The target was a cyclophilin-like domain-containing protein from Vibrio.

Target sequence: MKIQFVFDDSTVTATLNDSPSARDFVAILPLTLELEDYASTEKIAYLPSTLTKEGAPTGVSSTAGDISYYAPWGNLVVFYKNFGYAAGLINLGKIDGDLSRFTSSGSMKVTIEVVE

Starting nanobody, numbered sequentially along its chain: DVQLVESGGGLVQPGGSLRLSCAASGFTSRISVFGWFRQAPGKEREFIGAIMVGRGNTYYADSEQGRFTISRDNSKNTLYLQMNSLRPEDTAVYYCAKAKHWMFFDGNEDDYEYWGQGTLVTVSS

Modelled complex:
């Protein structure tokens, strides 16, 4: 399943997995979010709804490009550097290709929507 | 540099209340996790609960009985531990700490990297 991150100057696509959590995420799109930078490693935003944890592993390891949901706090996370394992982290999918649009410091406004 | 300074400890009668403060500075992220811990004489350090700066979500240890409340100042740089219905067994040094990452909130003290010096609370007649 394909989604896109629409910025003011560009669009970046991503591919979601088939997990129940990823399906829940798609169900609340489109969203306009302000992504905040954390530690020059990831972009973060709170989601307006909780996603199901059905079938999710206890945690996962994350690498650059991963799109994840952190269930304990209800955050969407886009990693642009490797992070590692965290309990409560659920992978939703991965950014397609180049991550450079996500690496700038500071916050950024994005609209996330289904492609098609 | 992250700095944490606890204050507000002291002597209080059983059944009394006390509010501890933790002045936190030197961090740049708008999303951070801070925890409250305590250590009674001769005991291991015990997790009380944590708060996420930003959204303000709180998490309390399973052993917590609802007498303590973690909150934050609207200015975002001061955290509080409100303690009510205090008992002699609450006598301890109380610490605030900052987690290594915002995902580490569940009371494992190895996941906390910056610690205050502690403030002593004595509950006694």
């Amino acid at each position: 399943m394909k989604i896109q991150f629409v910025f003011d100057d560009s669009t970046v696509t991503a591919t979601l997995n088939d997990s129940p959590s990823a399906r829940d995420f798609v169900a609340i799109l489109p969203l306009t979010l302000e992504l905040e930078d954390y530690a020059s490693t990831e972009k973060i935003a709170y989601l307006p709804s909780t996603l199901t944890k059905e079938g999710a592993p206890t945690g996962v390891s994350s690498t650059a490009g991963d799109i994840s949901y952190y269930a304990p706090w209800g955050n969407l996370v886009v990693f642009y550097k490797n992070f590692g394992y965290a309990a409560g982290l659920i992978n939703l999918g991965k950014i397609d290709g180049d991550l450079s649009r996500f690496t700038s410091s500071g916050s950024m406004k994005v609209t996330i929507e289904v492609v098609e | 540099d992250v700095q944490l300074v606890e204050s507000g400890g002291g002597l209080v009668q059983p059944g009394g209340s006390l509010r501890l403060s933790c002045a936190a500075s030197g961090f740049t992220s708008r999303i951070s996790v801070f925890g409250w811990f305590r250590q009674a004489p001769g005991k291991e350090r015990e997790f009380i609960g944590a708060i996420m700066v930003g959204r303000g979500n709180t998490y309390y240890a399973d052993s917590e009985q609802g007498r303590f409340t973690i909150s934050r100042d609207n200015s975002k740089n001061t955290l509080y531990l409100q303690m009510n219905s205090l008992r002699p067994e609450d006598t301890a040094v109380y610490y605030c700490a900052k987690a290594k990452h915002w995902m580490f909130f569940d009371g494992n003290e190895d996941d906390y990297e910056y610690w205050g010096q502690g403030t002593l609370v004595t509950v006694s007649s």

All structures and effects on binding were computed from models, not measured.

The first step changed the binder's CDR3: H to L at position 101, W to I at 102 and F to V at 104. H101 and W102 had hydrogen-bonded to target E42, with W102 nestled among target Y38, I44, Y70, W73, N75 and V77; F104 had no consistent partner. Predicted affinity fell. The variant could not be placed reliably, but neither new side chain at 101 or 102 could hydrogen-bond to E42.

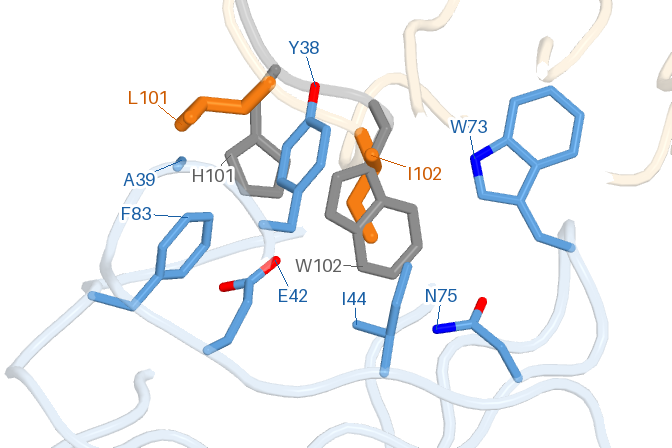
W to I at position 102 and H to L at 101 near target Y38 and E42, with old side chains gray, new ones orange and target residues blue. These views use one predicted model apiece and draw its polar contacts as dashes; the text follows the consensus of the predictions, so the two can differ.

The starting design remained the template for G to A at position 54, R to L at 55 and K to E at 100. R55 had hydrogen-bonded to target Y46 and L47, while G54 grazed target Y46 and K100 target Y38. Predicted binding was essentially unchanged, and the edits were dropped. The new contacts were uncertain, though neither positive charge seemed indispensable.

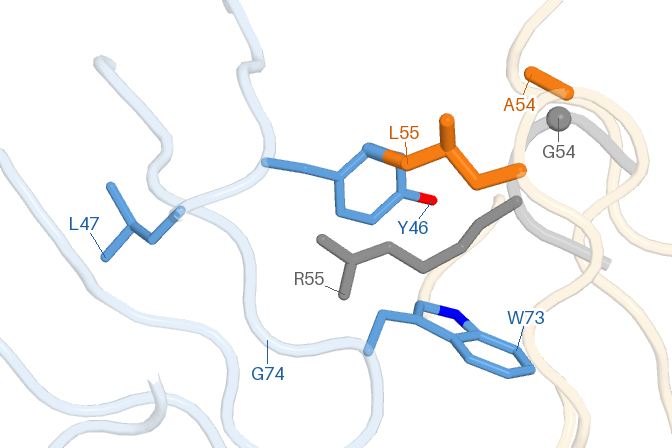
R to L at position 55 and G to A at 54, beside target Y46 and L47.

Next came S to Y at position 32, M to I at 52 and M to L at 103. S32 had no regular contact, M52 lay against target Y46 and W73, and M103 sat among target Y70, F79, F83 and L89. This variant was predicted to bind worse. Without a dependable structure, the cause remained unclear.

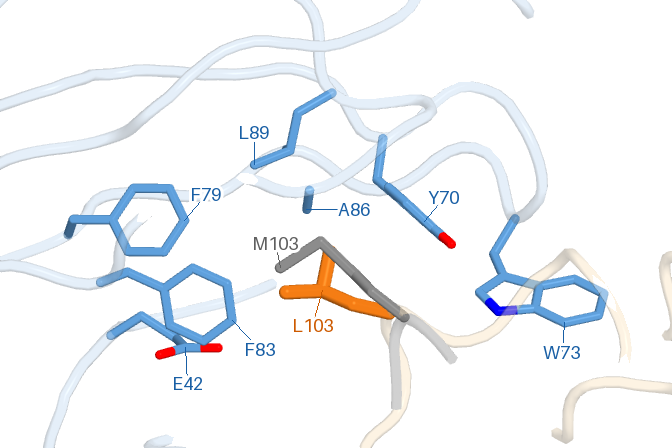
M to L at position 103, among target Y70, F79, F83 and L89.

The fourth step combined H to K at position 101, M to W at 103 and F to M at 105. H101 had touched target Y38, E42 and F83, M103 its hydrophobic pocket, and F105 target Y70, P72 and W73. The predicted effect was negative. No clear arrangement emerged, although tryptophan may have been too bulky for the pocket.

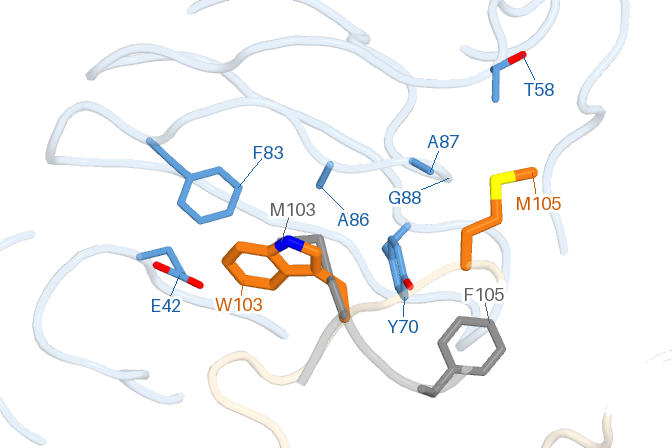
M to W at position 103 and F to M at 105, near target Y70 and F83.

The fifth step made M to I at position 52, W to F at 102 and F to I at 104. M52 and W102 had both touched target W73, whereas F104 lacked a steady partner. Predicted affinity held about level, and the template stayed. The geometry was unresolved, but another aromatic ring might have partly substituted for tryptophan.

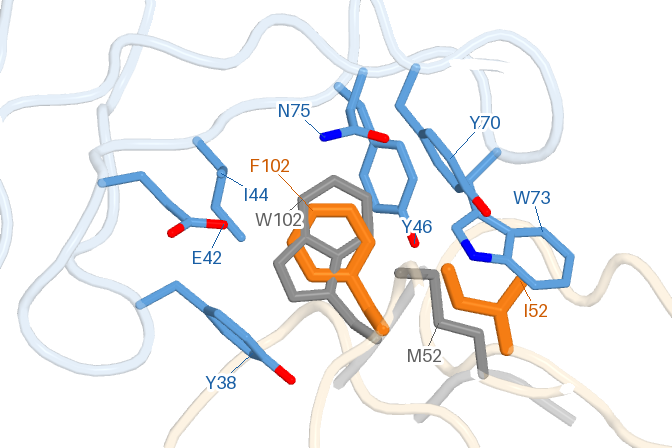
W to F at position 102 and M to I at 52, with target Y38, Y46 and W73.

Then came T to S at position 58 and F to L at 104. T58 had only brushed target W73, and F104 had no lasting contact. Predicted affinity rose sharply, making this the template. S58 still only brushed W73, but L104 lay against target P72 and W73 and hydrogen-bonded through its backbone to target Y70. Binder A50 and Y59 also gained contacts on that patch. Leucine plausibly fitted where a rigid ring had not, though neither edit was tested alone.

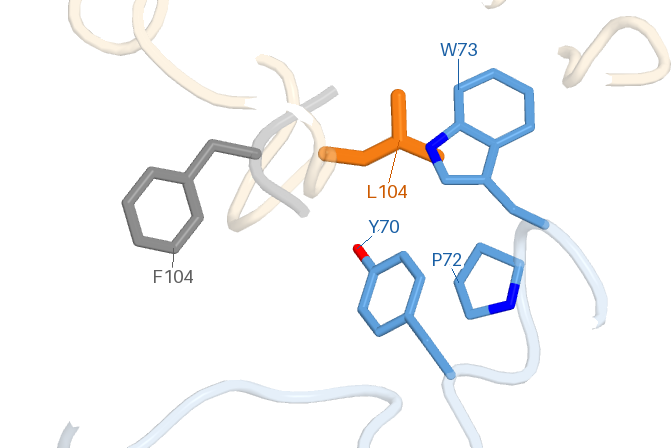
F to L at position 104, beside target Y70, P72 and W73.

This template received R to N at position 30, K to M at 100 and W to L at 102. R30 had formed a salt bridge with target E36, the K100 backbone had bonded to target Y38, and W102 had filled its largely aromatic pocket. The edits were expected to hurt badly. The model gave no trustworthy contacts, but losing the salt bridge and the large ring were both plausible causes.

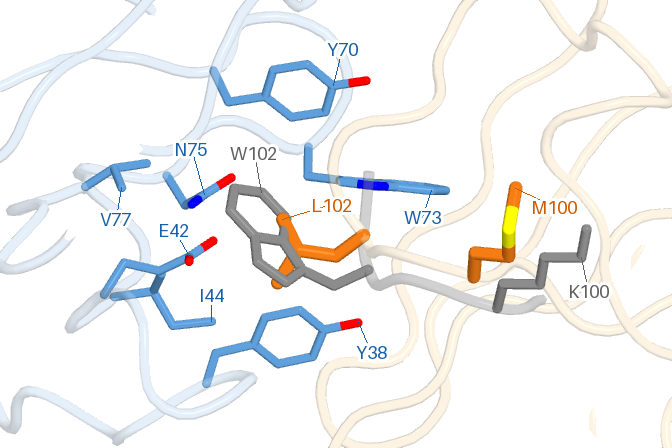
W to L at position 102 and K to M at 100, near target Y38, E42 and W73.

The eighth step tried I to F at position 31, R to G at 55 and L to S at 104. I31 had touched target E36, Y38 and I44, R55 target Y46, and L104 target Y70, P72 and W73. The combination was predicted to weaken binding greatly. F31 reached target A45 and Y46 but left Y38, G55 hardly met Y46, and S104 held no stable contact. Binder W102 also lost its packing against W73. Shrinking two side chains probably sacrificed too much buried surface.

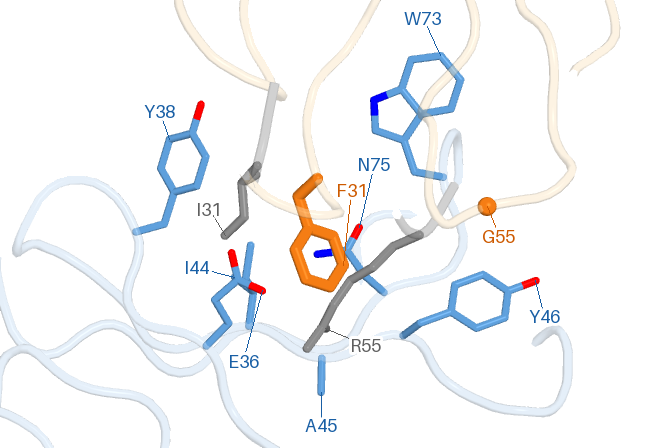
I to F at position 31 and R to G at 55, near target E36, I44 and Y46.

The ninth step repeated I to F at position 31, now with M to L at 103 and L to R at 104. I31 had rested beside target I44, M103 in the pocket at target F79, and L104 against target P72 and W73. The predicted effect was positive, and all three edits entered the template. F31 added target A45 and Y46 while keeping Y38, and L103 exchanged F79 for target A86. R104 shifted to target F83 and hydrogen-bonded to the target Y85 backbone, a role suited to arginine's long stem and polar tip. The other two edits had appeared in losing variants, so context probably mattered.

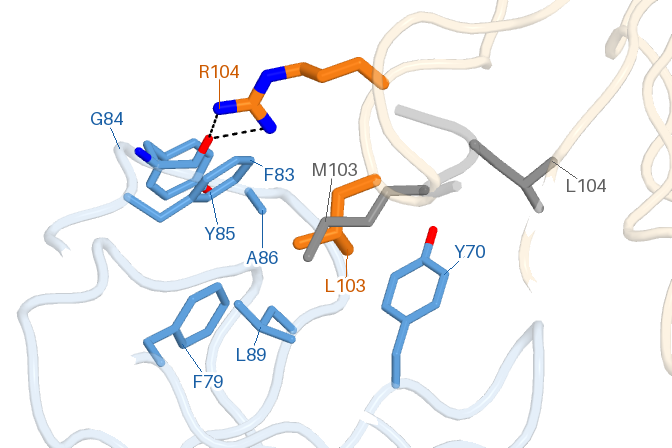
M to L at position 103 and L to R at 104, with target F83, Y85 and A86.

The following edits were W to S at position 102, R to S at 104 and D to Y at 111. W102 had occupied its pocket, R104 had engaged target F83 and Y85, and D111 had no persistent contact. Predicted affinity fell steeply. S102 packed against only target Y38, S104 made only backbone hydrogen bonds, and Y111 found no partner. Serine presumably left much of the tryptophan pocket empty.

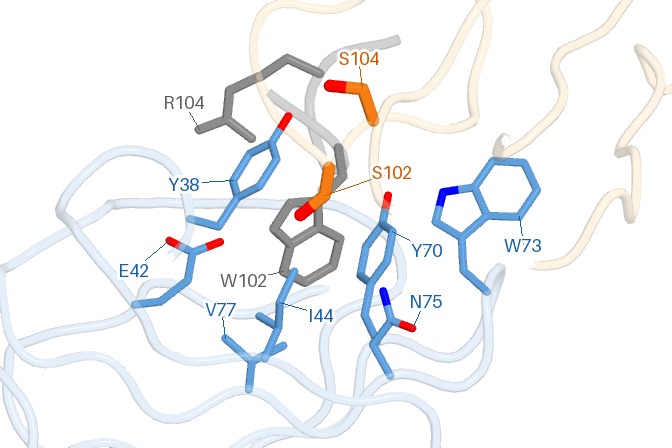
W to S at position 102 and R to S at 104, near target Y38, Y70 and W73.

Another step made F to Y at position 31, L to W at 103 and R to K at 104. F31 had spanned the target surface around I44, while L103 and R104 shared target F83. This design was predicted to bind far worse. Its placement was uncertain, but a second loss involving W103 was consistent with crowding.

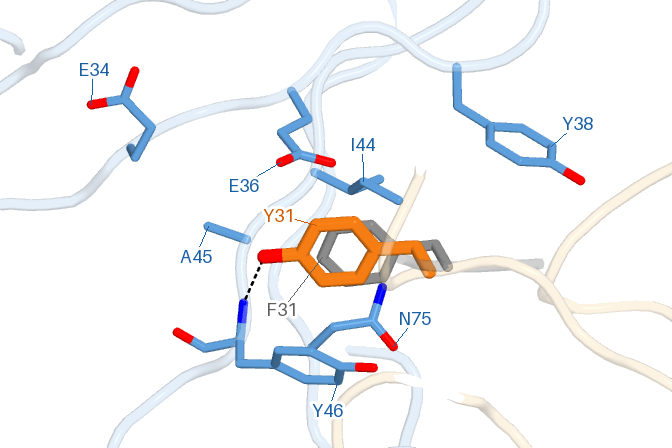
F to Y at position 31, near target E36, I44 and Y46.

The twelfth step introduced W to P at position 102, R to E at 104 and F to V at 105. W102 had bonded to target E42 within its pocket, R104 to target Y85, and F105 had rested on target Y70 and W73. The predicted effect was strongly negative. P102 kept only target Y38 and a backbone bond to W73, E104 lost the Y85 bond, and V105 retained both partners. An underfilled pocket again seemed a likely contributor.

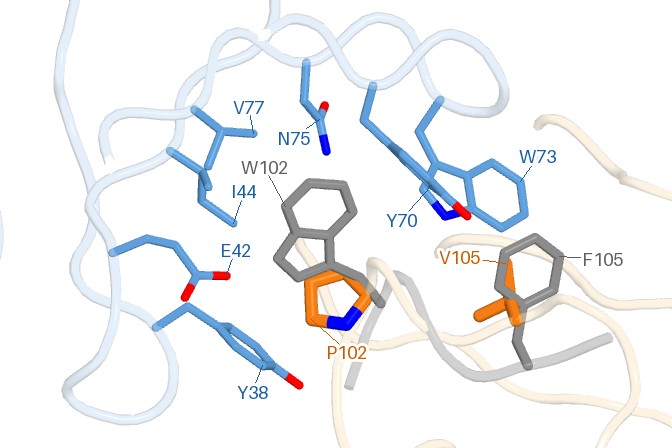
W to P at position 102 and F to V at 105, with target Y38, Y70 and W73.

In CDR2, the next edits were M to D at position 52, N to T at 57 and Y to L at 59. M52 had touched target Y46 and W73, N57 had met W73 and bonded to the target P72 backbone, and Y59 had skimmed W73. Together they were predicted to strengthen binding and were carried forward. D52 added a hydrogen bond to Y46, T57 kept only W73, and L59 settled against P72 and W73. These gains apparently outweighed several lost hydrogen bonds.

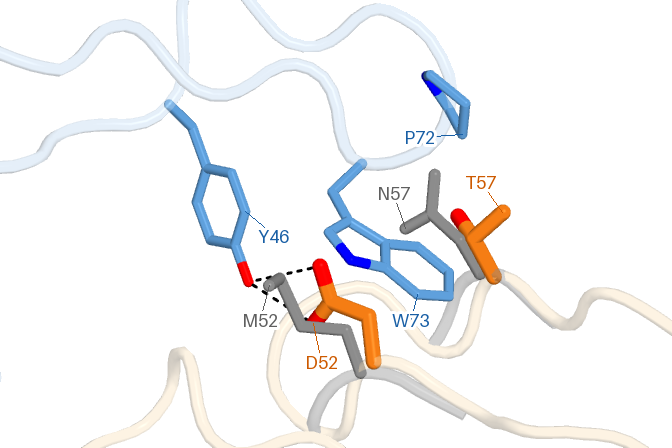
M to D at position 52 and N to T at 57, beside target Y46, P72 and W73.

The new template took D to N at position 52 and T to N at 57. D52 had bonded to target Y46, and both residues had touched target W73. The pair was expected to hurt. N52 kept the same partners and N57 regained its bond to target P72, so the contacts did not explain the loss.

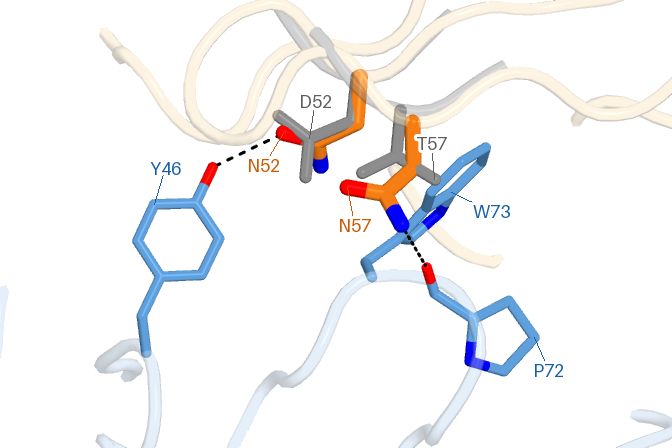
D to N at position 52 and T to N at 57, beside target Y46, P72 and W73.

The fifteenth step combined R to S at position 30, L to Y at 59 and R to F at 104. R30 had engaged target E36 and Y46, L59 target P72 and W73, and R104 target F83 and Y85. Predicted affinity dropped a long way. S30 replaced the E36 salt bridge with a hydrogen bond and left Y46, Y59 lost P72, and F104 found no steady partner. Any of these losses could have contributed.

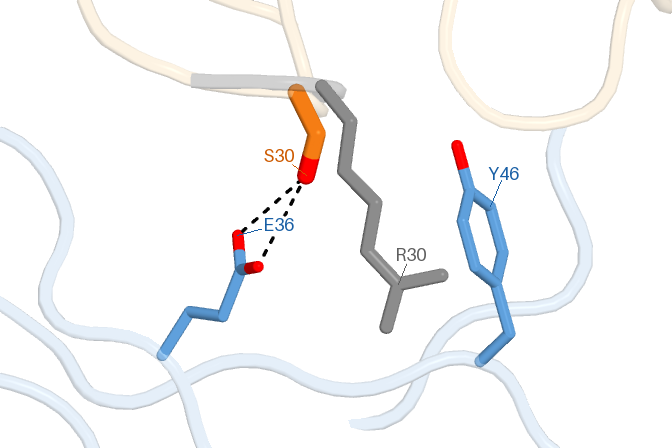
R to S at position 30, near target E36 and Y46.

The best design came from step thirteen and was predicted to bind far better than the start. It carried F31, D52, T57, S58, L59, L103 and R104.

Final sequence: DVQLVESGGGLVQPGGSLRLSCAASGFTSRFSVFGWFRQAPGKEREFIGAIDVGRGTSLYADSEQGRFTISRDNSKNTLYLQMNSLRPEDTAVYYCAKAKHWLRFDGNEDDYEYWGQGTLVTVSS

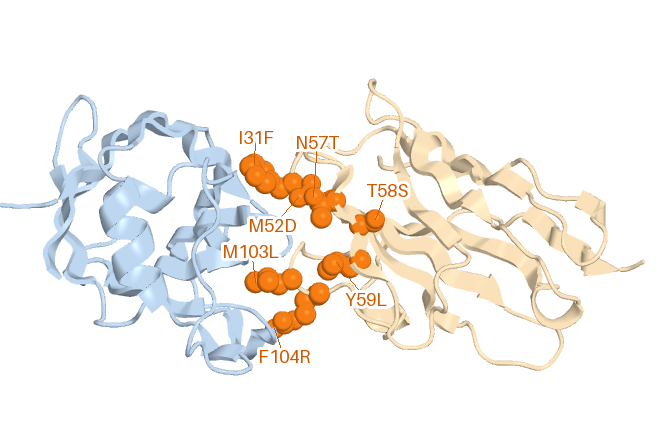
The final complex, with the target pale blue, the binder pale orange and side chains differing from the start as orange spheres.

For this target, the predictions favored a large aromatic anchor at binder position 102, where tryptophan filled a pocket and bonded to target E42. Beside it, they favored a medium-sized hydrophobic residue at 103, and at 104 either leucine against target P72 and W73 or arginine reaching target F83 and Y85. The preferred binder also had arginine at 30 opposite target E36, phenylalanine at 31 over target I44, and aspartate at 52, threonine at 57 and leucine at 59 around target Y46, P72 and W73. Because edits came in groups, these preferences remained inferences. The choices to avoid, by the same predictions, were nonaromatic residues at 102, tryptophan at 103, serine or phenylalanine at 104, short neutral residues at 30, and paired asparagines at 52 and 57.